Designing a minibinder against a bacterial transposase

The target is a bacterial protein annotated as "Transposase and inactivated derivatives", possibly a single domain of it.

Target sequence: MNIFYLDPDPIRCAIFHGNKHVVKMILEYSQLLCAAHHLCDNVLCDDERAVLYKCTHQNHPCAVWVRGSKSHYDWLYRLFIALCDEYTHRYGKVHLTDQKLRHILLNCPISTDTPFIAPPQVMPDEYQGDDTVDAYRTYYRCGKADILAYTNRPTPDWL

Starting binder: SELELEYEEARELFKEMFEDFMLYEMGMGDREEVAEMFDSLVEGMSAEELNELFNRFLDMLDF

Here is the predicted structure of the unmutated complex.
């Protein structure tokens, strides 16, 4: 489980996700947001809570980061909806997770509002570094190059 | 991956993601054939078996 912090702007971050990650990370990022709803404030009605994905890794560093501040949850939600829009741009359809959760996950269950910090670096140590964007871009360039493809989207200039 | 869904939801989501992978990443040009391939692949699976296969598929997308 990674939050691929490829740009500080969530819209640009989404555009930089390779095709396989667009498909996978819509689901994975929604699971992180759902976990926050299970563990934090109850801001949903019963029908909304009933459709949330179950949380199975509440102690993962990324899951801890998401619920650590309203600013973290809100940033990841913006990435999630941008990635859902990117899926629709690339493939011409609406992801099932998008249909299910886009409006529900808008409701942030975290009231603590500490200043934003970059997501955890959980990639292999050899790609880690002082700047989280540079670390994840290096991971893409050096560790993921063989799986990256971009449909209806230019390849990022930093690859 | 550690997704666990009810059978019908897991099947529906997995099928959509499998079809997208086969059509757009692998270049298979026939959605109906890919849909039948999926239905055959998961035929007779329990919810536990289906979720296990789905999690392996999700892991493969990151290789």

All structures and outcomes here are computed predictions, and none has been measured.

1. With the starting binder as the reference, what does the edit E2D do? The prediction is essentially unchanged. In the binder's opening loop, E2 makes a backbone hydrogen bond to target T56 and rests against H57. The shorter aspartate packs against and hydrogen-bonds to both, to no evident advantage, so the reference stays.

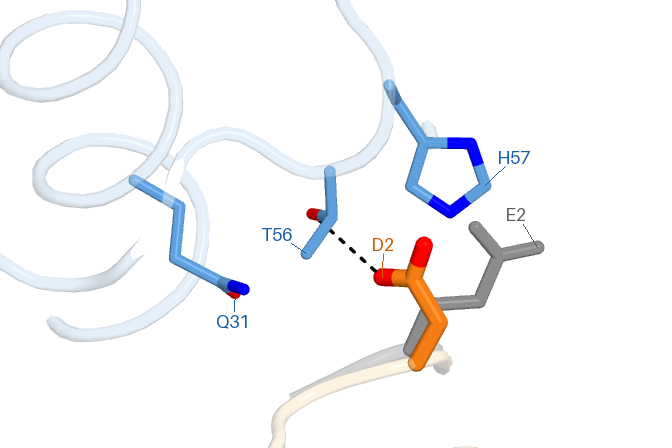
E2D, with the old side chain in gray, the new one in orange, and target Q31, T56 and H57 in blue. Only one of the repeated predictions is pictured each time, with dashes for its possible hydrogen bonds; a bond that most other predictions lack is treated as absent in the text.

2. How does D20M, in the binder's first helix, fare? It brings neither a predicted gain nor a loss. Aspartate hydrogen-bonds to target Y87 and forms a salt bridge with K93, whereas methionine lies against Y91 and K93. The new packing may offset the lost polar bonds. The reference keeps D20.

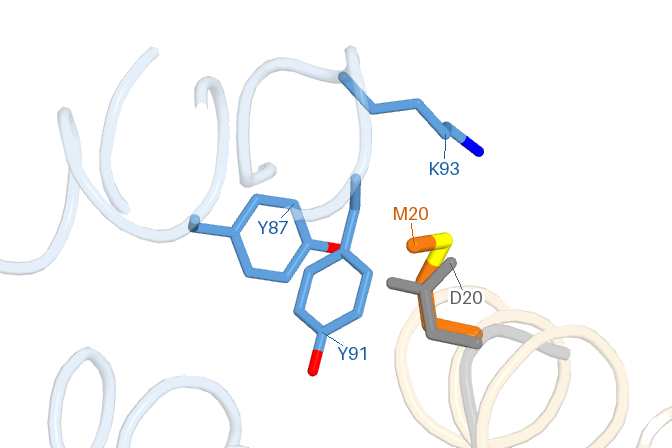
D20M beside target Y87, Y91 and K93.

3. What about E16Q, one turn earlier in that helix? This variant gives a large predicted gain and becomes the reference. Glutamate forms a salt bridge with target K93 and a hydrogen bond to the L96 backbone. Glutamine gives up the bridge, but bonds to the backbones of both V94 and L96 and packs against H95 and L96. Its amide can donate as well as accept hydrogen bonds, which probably suits this stretch of target backbone.

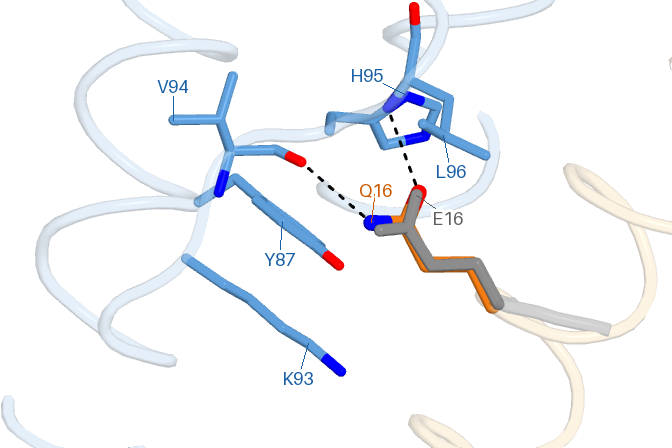
E16Q among target Y87, K93, V94, H95 and L96.

4. What follows from L3F in the opening loop? A predicted loss follows, and leucine stays. Both side chains touch target L27, Q31 and Y53, so the contacts alone do not explain it. The rigid ring may fit the site less comfortably.

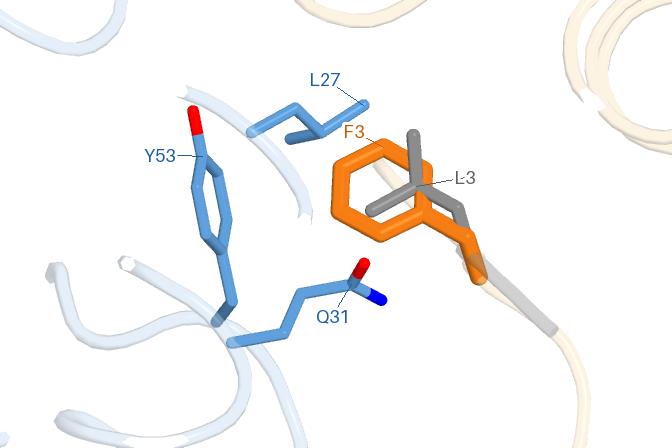
L3F with target L27, Q31 and Y53.

5. How does the first helix take E12W? The predicted loss is large. E12 only grazes target L96, and the tryptophan variant cannot be placed reliably on the target, leaving no new contacts to interpret. The edit is dropped.

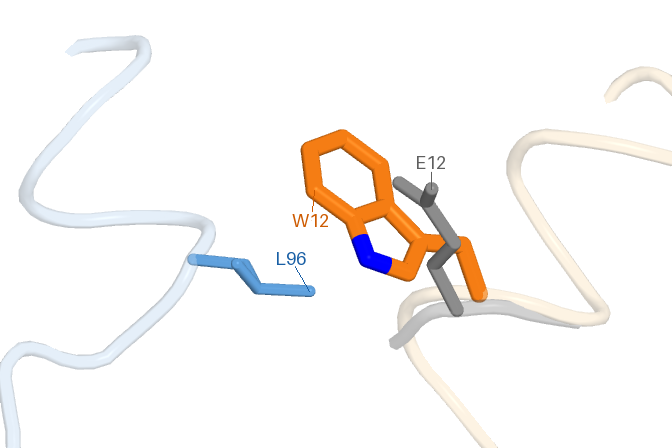
E12W near target L96.

6. What happens when the loop edits M26E and D62R come together? They yield a predicted gain, and both enter the reference. Binder position 26 has no lasting target contact before or after. D62 forms salt bridges with target K24 and K144 and a hydrogen bond to H21, while arginine merely brushes K144. Nearby, binder L61 gains a backbone hydrogen bond to target K24 as binder L58 loses one, and binder F63 engages target H21 and I147. This variant alone cannot divide the credit between its edits.

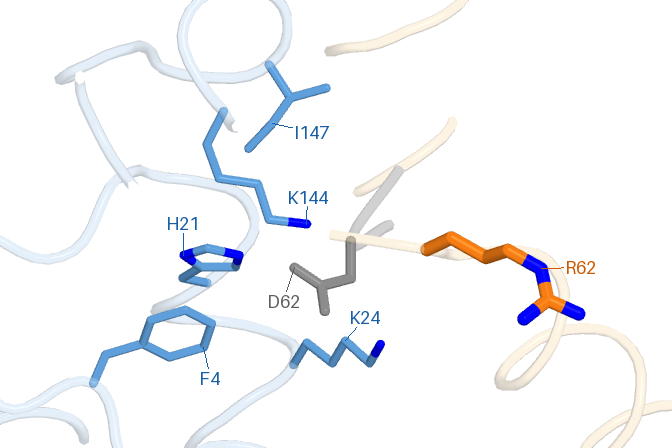
D62R with target F4, H21, K24, K144 and I147.

7. Does S1Q, at the binder's N-terminus, change anything? The prediction stays level, as does the choice of reference. Serine hardly reaches target Q31, while glutamine makes a backbone hydrogen bond to it and leans on H57. At the other end, binder F63 loses packing against target H21 and K24, which may cancel any benefit.

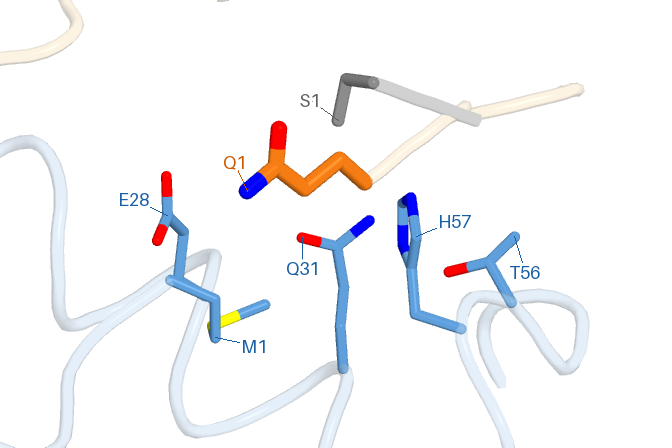
S1Q with target M1, E28, Q31, T56 and H57.

8. And L61V, in the binder's tail? No appreciable change is predicted, so L61 remains. Either residue hydrogen-bonds to target K24 through the backbone, an interaction that plausibly tolerates a smaller side chain.

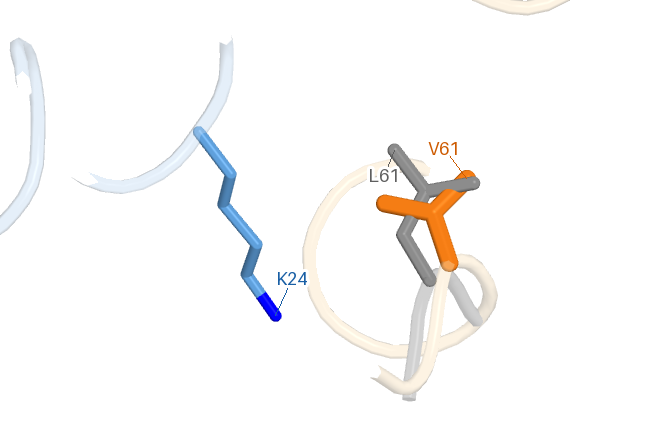
L61V beside target K24.

9. What does R62D do, restoring aspartate while keeping E26? It produces a predicted gain and a new reference. Both residues only skim target K144, but binder F63 adds a backbone hydrogen bond to target K24. An acid may suit these lysine surroundings better than arginine does. This design differs from variant 3 only by M26E, so that edit accounts for the net gain since then, although no direct contact explains why.

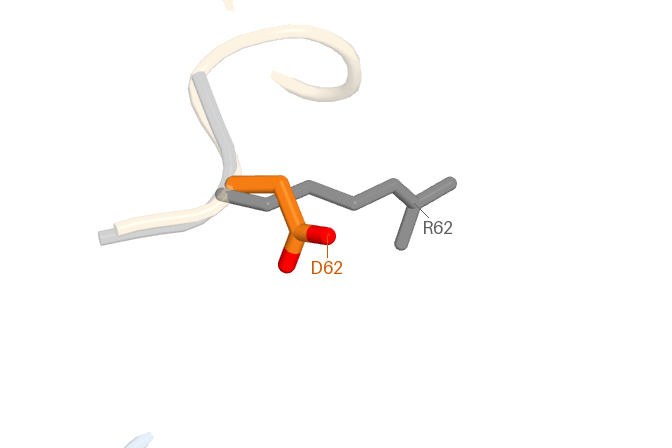
R62D, with no target residue close enough to draw.

10. How does D20T compare with this reference? It shows a predicted loss and is set aside. Threonine keeps the hydrogen bond to target Y87 and adds packing against Y91, but forfeits the V23 contact and the K93 salt bridge. D20M shed that bridge without penalty, though binder E16 was then available to pair with target K93. With glutamine at binder position 16, the charge on D20 may matter more.

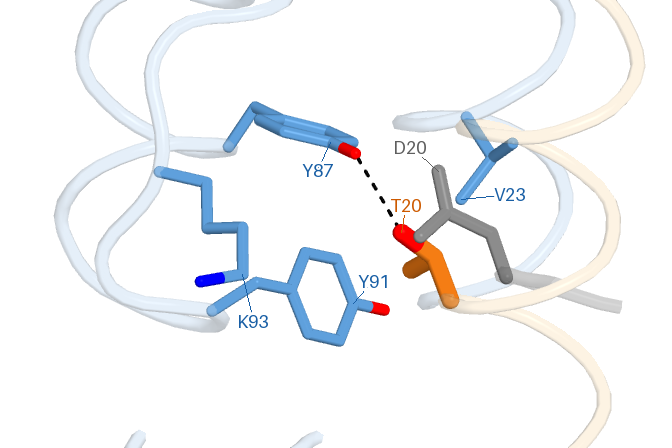
D20T among target V23, Y87, Y91 and K93.

11. What does S1Q do now that D62 is back? Again the predicted result is a tie, and serine stays. Faint contacts with target Q31 and H57 give way to an equally faint one with T56, suggesting that the binder's first residue contributes little.

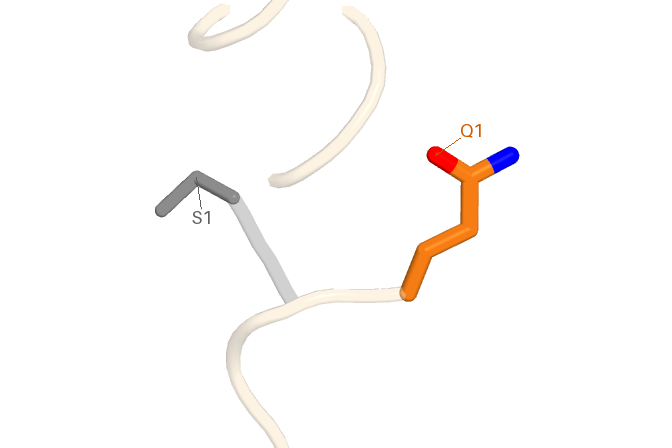
S1Q, with the old binder laid onto the new pose and no target residue close enough to draw.

12. And L3F on the current reference? Once more there is a predicted loss, and the edit is rejected. Phenylalanine retains leucine's contacts with target L27 and Y53 and adds Q31, while binder F63 loses its packing and hydrogen bond with target K24. The ring may shift how the whole binder sits.

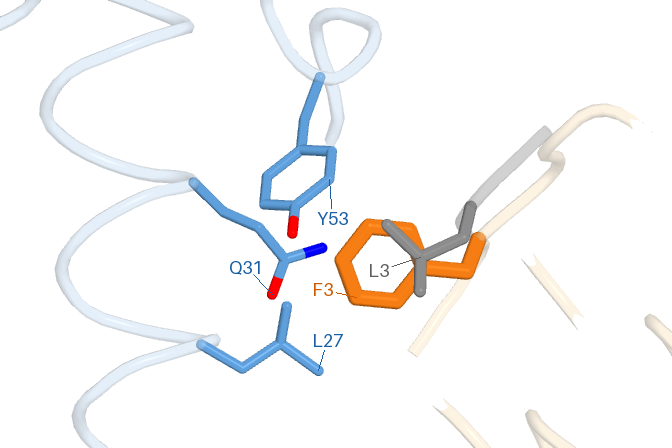
L3F beside target L27, Q31 and Y53.

13. What is the effect of M60F in the third helix? The effect is a predicted loss, so M60 is kept. Neither side chain holds a steady contact with the target, yet the interface rearranges. Among other changes, binder M17 leaves target L27 and binder D20 leaves target V23. The cost is presumably indirect, perhaps through the binder's own packing.

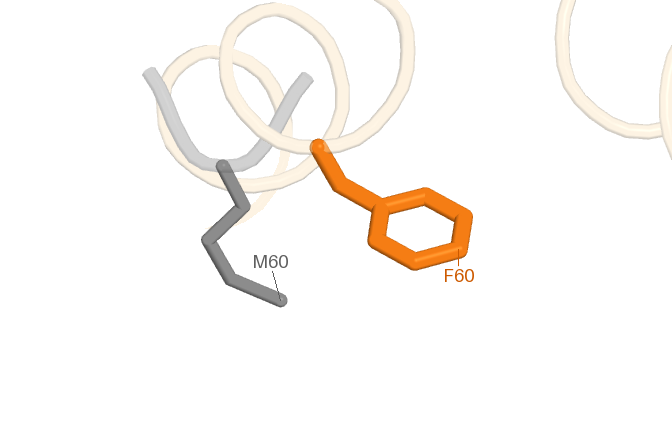
M60F, with no target residue near enough to show.

14. How do L5F and D20T behave together? The pair gives a large predicted loss and is discarded. In the opening loop, L5 rests on target Y53, and phenylalanine also reaches L27, while binder L3 loses target Y53. Threonine again lacks the bridge to target K93. Since D20T alone costs less, L5F appears to add to the damage, possibly by displacing binder L3.

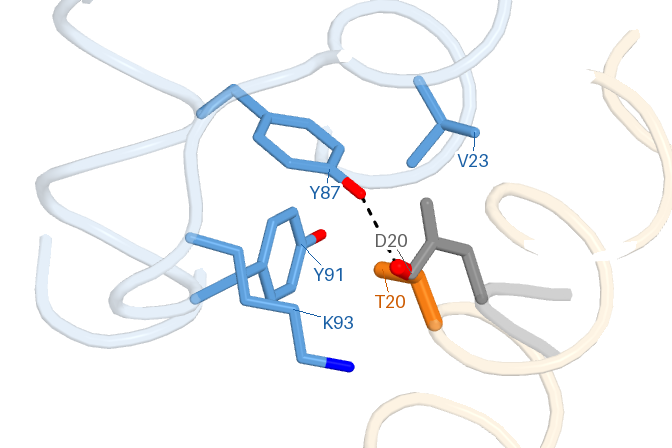
D20T in the paired variant, with target V23, Y87, Y91 and K93.

15. What if binder position 3 shrinks, with L3A? A large predicted loss results, and the reference stands. Leucine sits against target L27 and Y53, whereas alanine reaches neither and scarcely meets Q31. Taken with L3F, this suggests a hydrophobic site that needs filling but is selective about size and shape.

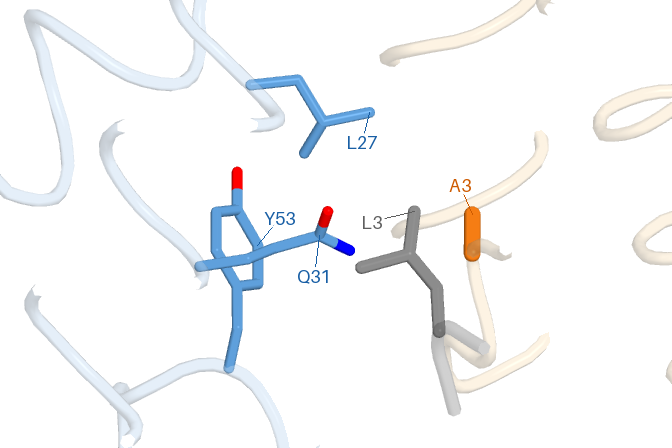
L3A with target L27, Q31 and Y53.

16. What comes of combining L5F with F21D? The variant suffers a large predicted loss, and neither edit is kept. Binder F5 again touches target L27 and Y53 while binder L3 loses that tyrosine. In the first helix, F21 packs against target K20 and V23, and aspartate trades this for a salt bridge with K20. An ion pair may be poor payment for lost hydrophobic contact, but the two edits' shares cannot be separated.

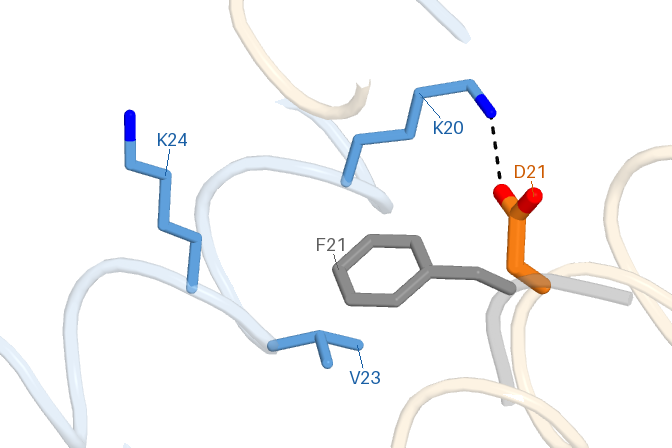
F21D near target K20, V23 and K24.

17. How does D20T fare alongside L41M, in the second helix? The outcome is a predicted loss, leaving the reference as it is. Binder position 41 makes no persistent target contact with either side chain. Threonine still bonds to target Y87 without aspartate's bridge to K93, and the result resembles D20T alone.

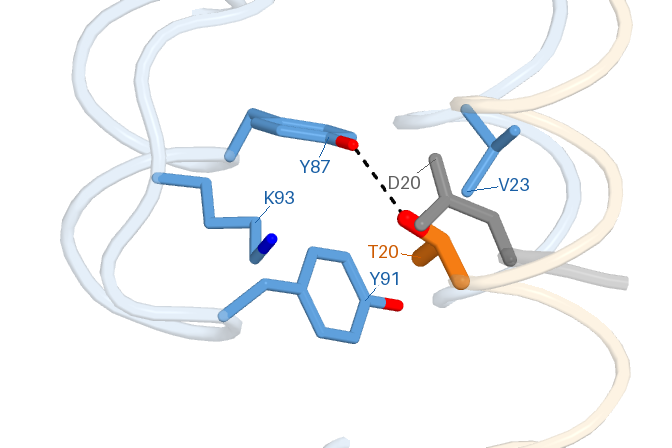
D20T in this variant, with target V23, Y87, Y91 and K93.

18. What do E2G and D20Y do as a pair? They bring a large predicted loss and are not adopted. Binder position 2 only brushes target K54 and T56 either way. Tyrosine packs against target V23 and Y91 but loses aspartate's bonds to Y87 and K93. Those missing bonds, the ring's bulk or a loop loosened by glycine could each contribute.

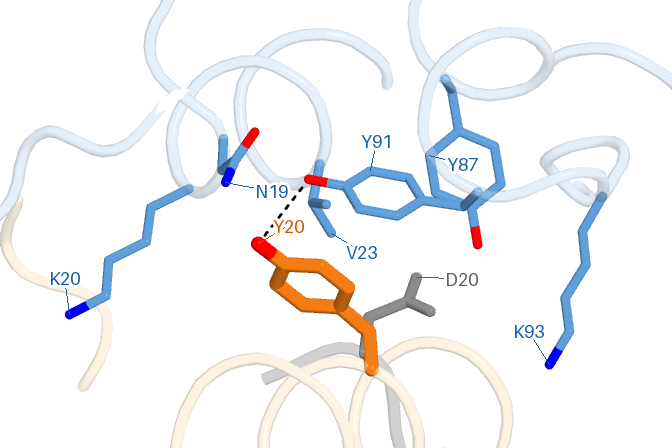
D20Y among target N19, K20, V23, Y87, Y91 and K93.

The best design is variant 9, which carries E16Q and M26E. It shows a large predicted gain over the start, with a confidently modelled interface.

Final binder: SELELEYEEARELFKQMFEDFMLYEEGMGDREEVAEMFDSLVEGMSAEELNELFNRFLDMLDF

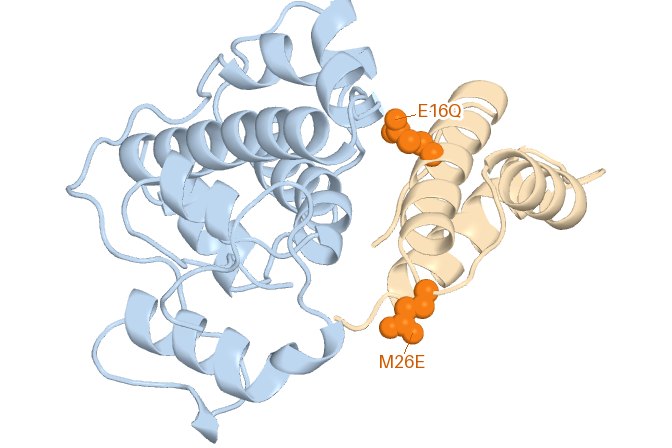
The final complex, with the target in pale blue, the binder in pale orange, and the E16Q and M26E side chains as orange spheres.

The predictions favor a binder whose first helix offers glutamine at 16 to the backbone of target V94 and L96 and, alongside it, aspartate at 20 to target Y87 and K93. Hydrophobic side chains carry much of the rest: binder L3 and L5 meet target Y53, binder L3, M17 and L58 meet target L27, and binder F21 covers target K20 and V23. The binder's acidic E4 and E9 pair with target K54 and K100, and its tail makes backbone hydrogen bonds to target H21 and K24. Acids are also favored at binder positions 26 and 62, despite little direct contact.

In the binder, the predictions argue against alanine or phenylalanine at 3, tryptophan at 12, threonine at 20 and phenylalanine at 60. L5F, F21D, E2G and D20Y also look unfavorable, though they appear only in paired edits.